# Fitting a nanobody to a helix and its neighbouring loops on glutaminase

An exposed helix poses a mixed chemical problem: a binder must cover its nonpolar side chains without depriving nearby charged and polar groups of partners. The site considered here, on the glutaminase GlsA of Synechocystis sp., set leucines and alanines among acidic and amide side chains, beside loops containing proline and glycine. All structures were predicted, and every verdict on binding came from scoring their interfaces, not from measurement.

Target sequence: MGIGVNSDPKVVHHQSIPKPNAMAIANYRAITTKQWQTWVEAARLQALNGKLPQYIPQLSLVDPGNFALDIGDQNGIIYEAGDTDLTFSLMSVVKPFLWLYILHHRGWQWAEQKVGDRPSHLPFNSVEQLEQDGGYPRNTMVNSGAICLAGHIPGATIEQRCENFLTWLNHTAQCQLWLDQELLASVHSLPNPRNLAIAHLLAAKGYVEDATLALETYNQLCCLSGCLKDLFKLGLMLQCPQPPLQPDTTARVKATMAKAGLYEMSEAFFRRTGFICKSGVSGLILACLPAPSPTIFACYSPPLNEEGNPVAPLALLEFLAEFTSRN

Starting nanobody: EVQLVESGGGLVQPGGSLRLSCAASGFTFSSKGMAWYRQAPGKGRELVAAIFYGGSTQYADSVKGRFTISRDNAKNTLYLQMNSLRPEDTAVYYCAHSTRDSSGEWTQYWGQGTLVTVSS

Predicted structure:
């Protein structure tokens, strides 16, 4: 049961925006504060039509008017809006970084034996796709791939595995993420028979050693939480990797995000915009934007569209895509 | 076509009250979030209050506790109850919503506005 990421909204608000010379220089710093304010207003007006997810109680209780936006590069913030001290869970936005962790510590040759790098033909939580592929997950952005990889984080207990991953991620990205125990309790309060079936199939086919360990480690990783500054630094790590991270490793993670980071719309959106994105149901989009200077878009806005993508972050990315393509 | 028509503005003394209405047509009102914005002379437009599709509300800090947004889906009408009015609440008030038009593009719709003047 996946909520596909597909948005085809055009905000008519600024159809006549002049094409910048941006494709040649892609200068997001040339966008005026007034233009940013106009786009944020339009995006947040669209978000009024969205809904909070009801199937995780703690997520349904957030203020739907919450909003935070950072766009910038390694030289600093280009534009900032909203309340950047708001906190949120990563949910599915953790999946690229789980992939990064495994690639960094185990290498591609080991990793490809456990998970593929191809798009799924069926929904992101499909047990049927995994059955058709003999237990071999299509990629790391779908639940089967992420659960599989979570089952390979070292540690004697679920808590040690989550702590090993969390400590590594915080150190590597210079973040201050934490495990939200109240959110985890909410996740535990709800049945998830598809994820349970996925975990058992992975174990039955030998892709993980212990279905319960893999699934619960995955659940804890999805409950890692932070603020907008942490999300921006995660994006900066992907765009501007520092030793010991190798650029080839982060490039592979971004390639997977381009194929699968926005569910079914991922490839089409990437081909049209060049934006490499991952969305999360807490209201997040993290995006790597093409430019002569590697650029990060980090946005939090809880209301989701019918497909499960955050409404305001998608609208802002559409405004940016139109601005950079209209010359 | 989508139309939004505000009413209920006027001149009021500080501390007074007004109730604004926005009559909506041309879309499925009950399935959409709605907002009130205002624009004072020489200033940018700002959010005053919003009601989300799911029923949750949001208010600007400057109006919390004094203003209440509500809707009547049977009458396709959005309301703004404004109590304890202050001179700084003087502005043109607009209702707004965004939806896909018939071509599938996201479009913003704004009413013509209703003037609220708070003056002693």
């Amino acid at each position: 049961m996946g909520i596909g990421v597909n948005s085809d909204p055009k905000v008519v608000h600024h159809q006549s925006i002049p094409k910048p010379n941006a494709m040649a220089i892609a200068n997001y710093r040339a966008i005026t504060t007034k233009q940013w304010q106009t786009w944020v207003e339009a995006a947040r007006l669209q978000a009024l039509n969205g809904k909070l997810p009801q199937y995780i109680p703690q997520l349904s209780l957030v203020d739907p008017g919450n909003f935070a936006l950072d766009i910038g590069d390694q030289n600093g913030i280009i534009y900032e809006a909203g309340d950047t001290d708001l906190t949120f869970s990563l949910m599915s936005v953790v999946k690229p970084f789980l992939w990064l962790y495994i690639l960094h510590h185990r290498g591609w040759q080991w990793a490809e034996q456990k998970v593929g790098d191809r798009p799924s033909h069926l929904p992101f939580n499909s047990v049927e796709q995994l059955e058709q592929d003999g237990g071999y997950p299509r990629n790391t952005m779908v639940n089967s791939g992420a659960i599989c990889l979570a089952g390979h984080i070292p540690g004697a207990t679920i808590e040690q595995r989550c702590e090993n991953f969390l400590t590594w991620l915080n150190h590597t990205a210079q973040c201050q993420l934490w495990l939200d125990q109240e959110l985890l309790a909410s996740v535990h309060s709800l049945p998830n028979p598809r994820n349970l079936a996925i975990a058992h199939l992975l174990a039955a086919k030998g892709y993980v050693e212990d279905a319960t360990l893999a699934l619960e480690t995955y659940n804890q990783l999805c409950c890692l939480s932070g603020c907008l500054k942490d999300l921006f630094k995660l994006g900066l790590m992907l765009q501007c990797p520092q030793p010991p991270l190798q650029p080839d490793t982060t490039a592979r993670v971004k390639a997977t995000m381009a194929k699968a980071g926005l569910y079914e719309m991922s490839e089409a959106f990437f081909r049209r915009t060049g934006f490499i994105c991952k969305s999360g149901v807490s209201g997040l989009i993290l995006a790597c934007l093409p430019a002569p200077s590697p650029t990060i878009f980090a946005c939090y806005s809880p209301p989701l569209n019918e497909e499960g993508n955050p409404v305001a972050p998608l609208a802002l990315l559409e405004f940016l895509a139109e601005f950079t393509s209209r010359n | 076509e989508v139309q939004l028509v505000e009413s209920g503005g006027g001149l009021v003394q500080p501390g007074g009250s007004l109730r604004l209405s926005c009559a909506a047509s041309g879309f499925t009102f009950s399935s959409k979030g709605m907002a009130w914005y205002r624009q004072a002379p020489g200033k940018g437009r700002e959010l005053v209050a919003a009601i989300f599709y799911g029923g949750s509300t949001q208010y600007a800090d400057s109006v919390k506790g004094r203003f209440t947004i509500s809707r009547d889906n049977a009458k396709n009408t959005l309301y703004l109850q404004m109590n304890s009015l202050r001179p700084e609440d003087t502005a043109v008030y607009y209702c707004a919503h965004s939806t896909r038009d018939s071509s599938g593009e996201w479009t913003q719709y704004w009413g013509q506005g209703t003037l609220v003047t708070v003056s002693s």

Residues are numbered sequentially along each chain, not by an antibody scheme. In the starting model, the binder's CDR3 lay against the target helix around L45 and Q46, while CDR2 reached from L48 to the loop at P64 and G65. Binder framework residue R45 formed a salt bridge with target E41.

## Trial 1: Q108W

The first change put tryptophan in place of CDR3 residue Q108, which rested against target A42 and L45. The variant ranked far below the start and was dropped. No reliable binding arrangement emerged, so the idea that an indole was too bulky beside the helix remained an inference.

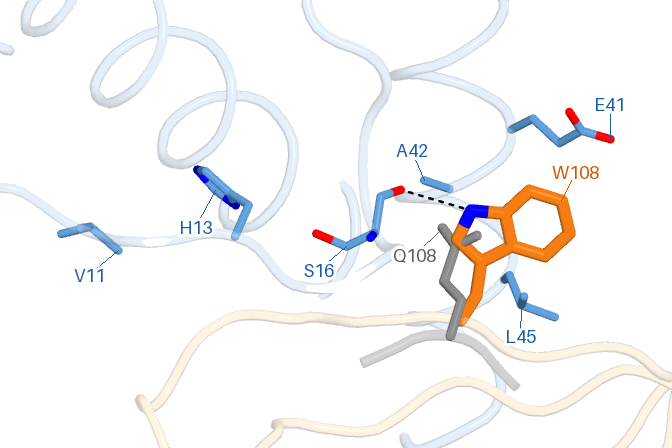
Q108W near target E41, A42 and L45, with the old side chain gray, the new one orange and target residues blue. The close-ups each come from a single predicted structure, whose polar contacts are dashed; the text counts only contacts that most of the models share.

## Trial 2: S98R

Binder S98, which touched target L45 and Q46 and made a backbone hydrogen bond to N49, became arginine. This design came out far behind the start. Its placement on the target was uncertain, but a long, charged side chain plausibly could not fit where serine had approached so closely.

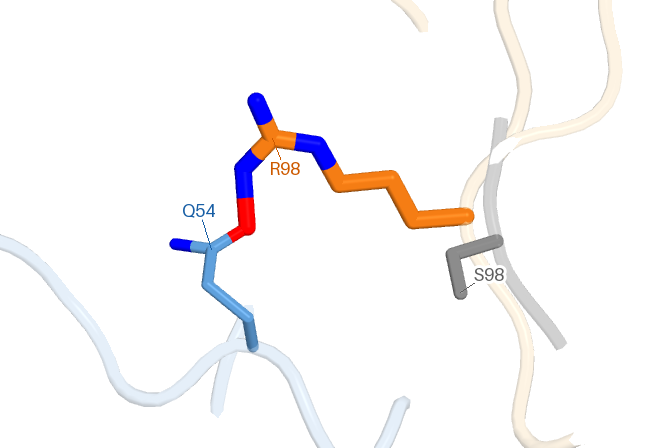
S98R with target Q54, the old binder laid onto the new pose.

## Trial 3: G33A

In CDR1, G33 hydrogen-bonded through its backbone to target N49 and was changed to alanine. The modelled interaction became much weaker, and the start remained the current lead. The complex could not be predicted with confidence. The added methyl group may have crowded N49 or disfavored a backbone conformation available to glycine.

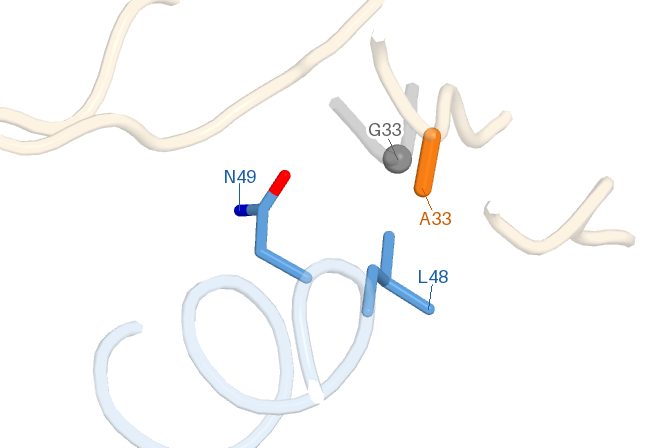
G33A beside target L48 and N49.

## Trial 4: F52Y

Tyrosine replaced CDR2 residue F52, whose ring contacted target A47, L48, P64, G65 and P303. The variant scored above the start and became the current lead. In a shifted pose, Y52 still lay against A47, L48, P64 and P303 and added a hydrogen bond to the P64 backbone, although binder Y37 lost contact with target E41. The hydroxyl probably supplied a partner for the loop backbone while the ring preserved most of the nonpolar contact.

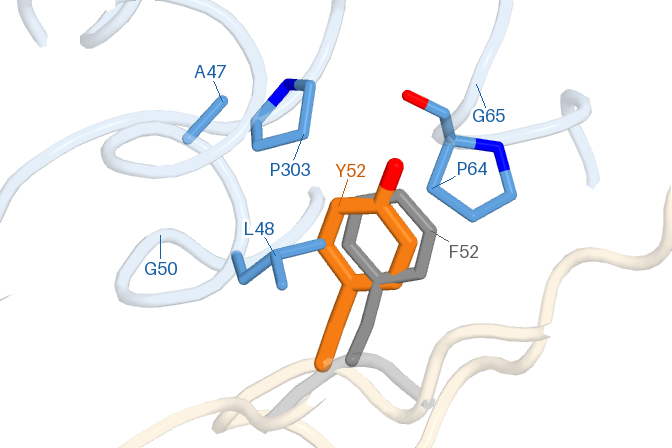
F52Y among target A47, L48, P64, G65 and P303.

## Trial 5: K32W

Binder K32, in CDR1, only grazed target N49 and was exchanged for tryptophan. The result ranked higher than the current lead, so W32 was carried forward with Y52. The pose moved again, and the indole settled against N49. A broad, rigid ring may have covered that amide better than a flexible lysine could.

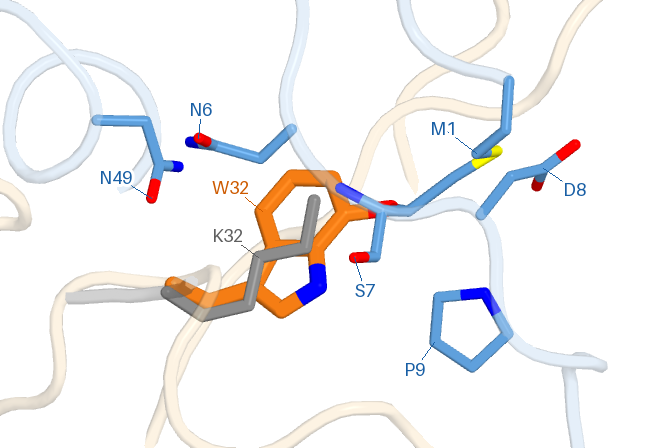
K32W with target N49 and N-terminal residues including N6 to P9, the old binder laid onto the new pose.

## Trial 6: W32T and Y52I

Threonine replaced binder W32, which leaned on target N49, and isoleucine replaced Y52, which by now hydrogen-bonded to the backbone of both P64 and G65. The pair was far inferior by the score and was discarded.

T32 scarcely reached N49, while I52 kept only L48 and P64. The displaced binder gained contacts elsewhere, including hydrogen bonds from its Q58 and D101 to the backbone of target G65 and V12, respectively. These apparently could not offset the lost rings and hydroxyl, though the cost of each change could not be separated.

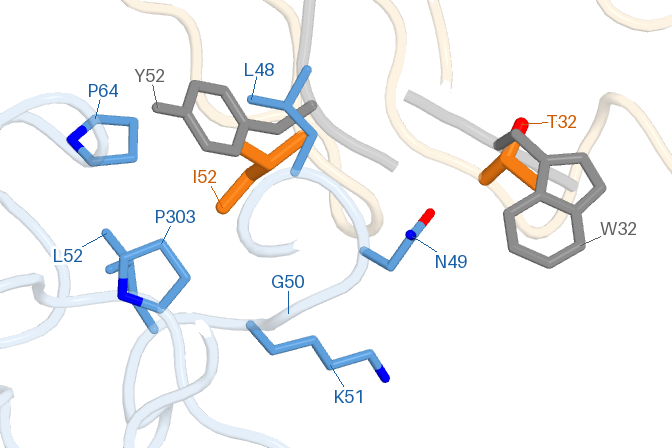
Y52I and W32T with target L48, N49, P64 and P303.

## Trial 7: H97T

CDR3 residue H97, in marginal contact with target L45, was changed to threonine. The prediction was essentially level with the current lead, which was retained. T97 was equally peripheral. Binder Y37 gained contact with target L45, while binder Y52 and Y53 lost P303 and N49, respectively, in adjustments that may have roughly cancelled.

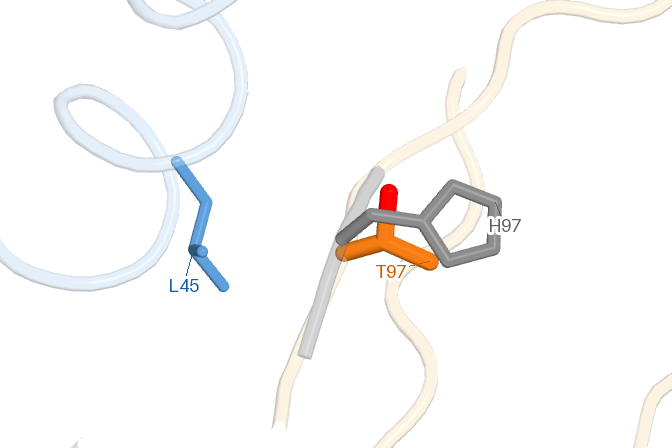
H97T next to target L45.

## Trial 8: Y52S and Q58T

Binder Y52, spanning target L48 and the P64 loop, became serine, while Q58, resting on target G65, became threonine. The variant scored far below the current lead, and neither change was kept. The model offered no dependable arrangement to inspect. Loss of the ring was a plausible cause, consistent with trial 6, but both trials included a second change.

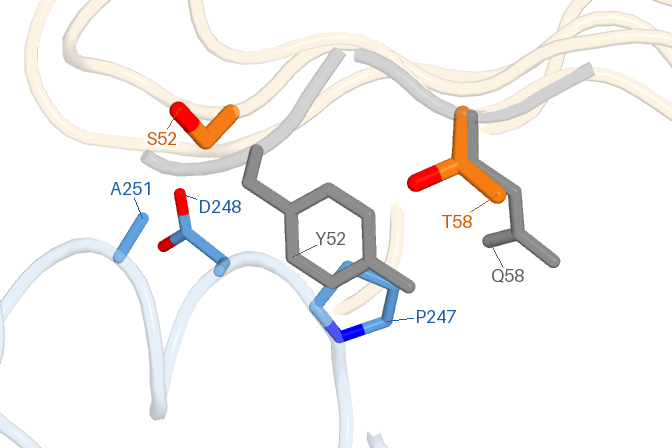
Y52S and Q58T with target P247, D248 and A251, the old binder laid onto the new pose.

## Trial 9: A35L and Q58S

Leucine replaced binder A35, which lightly brushed target L45 and L48, and serine replaced Q58, the neighbour of target G65. This combination came out far behind in the prediction and was set aside.

L35 met L48 in a shifted pose, and S58 hydrogen-bonded to target D63 and touched P64. Binder S56 reached target L52, and binder K64 paired with D63. However, the salt bridge from binder R45 to E41 disappeared, as did the contacts of binder A96 and S98 with L45. The larger leucine may have levered the nanobody away from the helix.

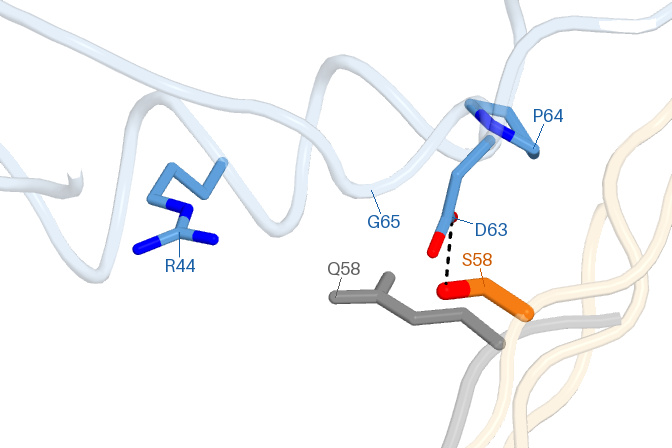
Q58S with target R44, D63, P64 and G65.

## Trial 10: H97K

Binder H97, at the fringe of target L45, was next changed to lysine. The design ranked much lower, leaving the current lead in place. K97 hardly touched L45 either, but the pose shifted. Binder R45 and Q108 gained contact with target E41 and A42, whereas Y52 lost P303 and its hydrogen bond to P64, and Y53 lost N49. Since threonine had been tolerated, the positive charge or length of lysine seemed a likelier cause than removal of histidine.

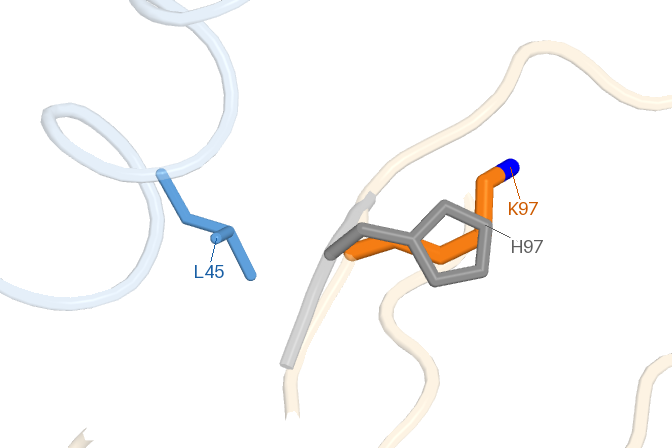
H97K next to target L45.

## Trial 11: Y53S and Q58S

Serines replaced two CDR2 residues. Y53 had lain against target N49 and K51 and shared a backbone-to-backbone hydrogen bond with L48, and Q58 had touched G65. The modelled interaction grew stronger, and both changes entered the current lead.

S53 kept the backbone bond without the ring contacts, and S58 only skirted target D63, P64 and G65. As the pose adjusted, binder Y37 met target L45 and binder K64 formed a salt bridge with D63. Smaller side chains may have let the framework seat better, although neither change could be credited alone. The presence of Q58S here also made A35L the likelier liability in trial 9.

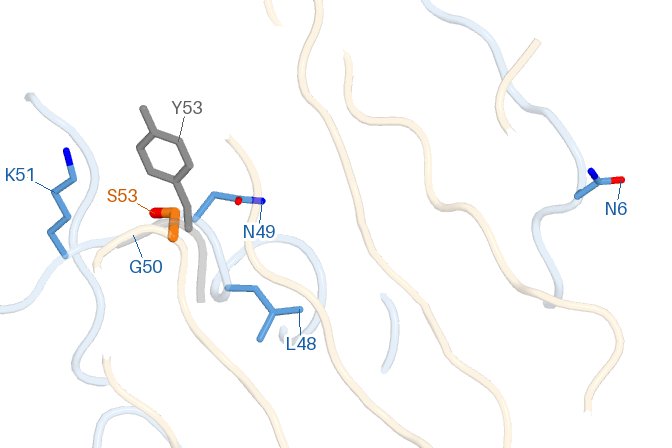
Y53S with target L48, N49, G50 and K51.

## Trial 12: H97M

Methionine was substituted for binder H97, still only glancing off target L45. The variant scored about the same as the current lead and was not adopted. M97 stayed marginal, while binder S58 and W106 picked up contacts with target P64 and N49, respectively. Tolerance of this long, neutral side chain suggested that charge had been the difficulty with lysine.

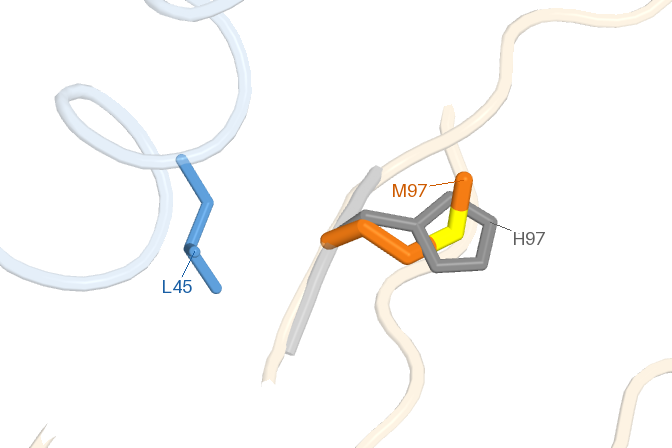
H97M next to target L45.

## Trial 13: T107L

CDR3 residue T107, which had no consistent partner on the target, became leucine. The ranking scarcely moved, and the current lead stood. L107 likewise found no lasting contact; elsewhere, binder S58 gained target P64 and binder A96 lost L45. Added hydrophobic surface presumably offered little with nothing to cover.

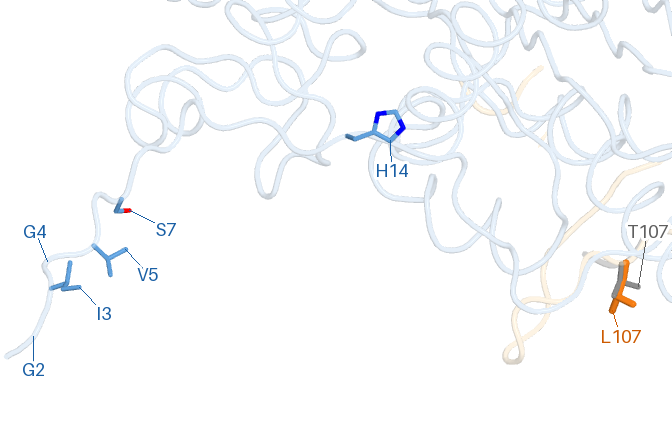
T107L with target G2, I3, G4, V5, S7 and H14.

## Trial 14: S58N and D101I

Binder S58, at the edge of the target loop from D63 to G65, became asparagine, and D101, which lacked a stable contact, became isoleucine. The pair ranked below the current lead and was not carried forward.

N58 hydrogen-bonded to D63 and rested on G65, while I101 just reached target H14. The shifted binder engaged target K10 and G4 through its E1 and Q39, but lost the K64 salt bridge to D63 and the contacts of Y37 and Q108 with L45. Those losses probably outweighed the gains, though responsibility could not be assigned to either change.

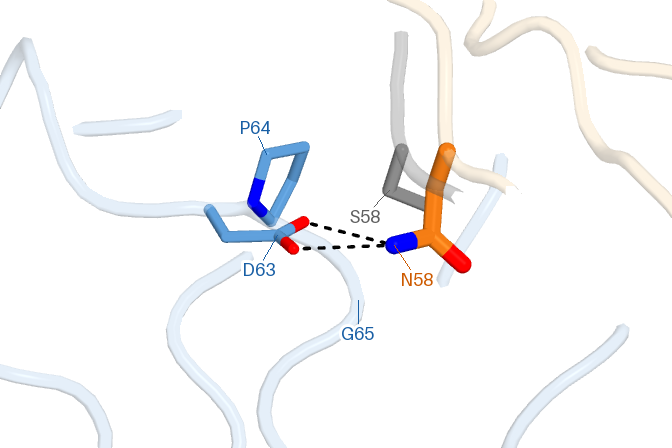
S58N beside target D63, P64 and G65.

## The resulting design and the preferences of the site

The best design overall was that of trial 11, carrying K32W, F52Y, Y53S and Q58S. It ranked far above the start, with a confidently predicted interface.

Final nanobody: EVQLVESGGGLVQPGGSLRLSCAASGFTFSSWGMAWYRQAPGKGRELVAAIYSGGSTSYADSVKGRFTISRDNAKNTLYLQMNSLRPEDTAVYYCAHSTRDSSGEWTQYWGQGTLVTVSS

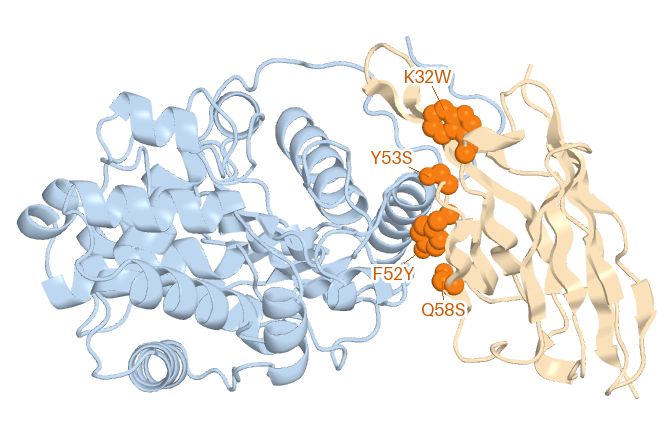
The final complex, with the target pale blue, the binder pale orange and side chains that differ from the start shown as orange spheres.

The predictions favored a binder that covered target L45 with Y37, A96, S98, Q108 and W110, while basic framework residues R45 and K64 paired with target E41 and D63. They preferred tyrosine at binder position 52, combining ring contact around L48 with hydrogen bonds to the loop backbone, and tryptophan at 32, against N49. Serines at 53 and 58 were favored as a pair, with position 53 holding L48 through its backbone.

Close to the helix, the predictions favored keeping G33 and S98 small, and probably A35 too, and preferred glutamine to tryptophan at 108. Position 107 accepted leucine, and 97 accepted the neutral replacements tried but not lysine. By these computed rankings, the things to avoid were added bulk against the helix, a positive charge at 97 and, most likely, loss of the aromatic ring at 52.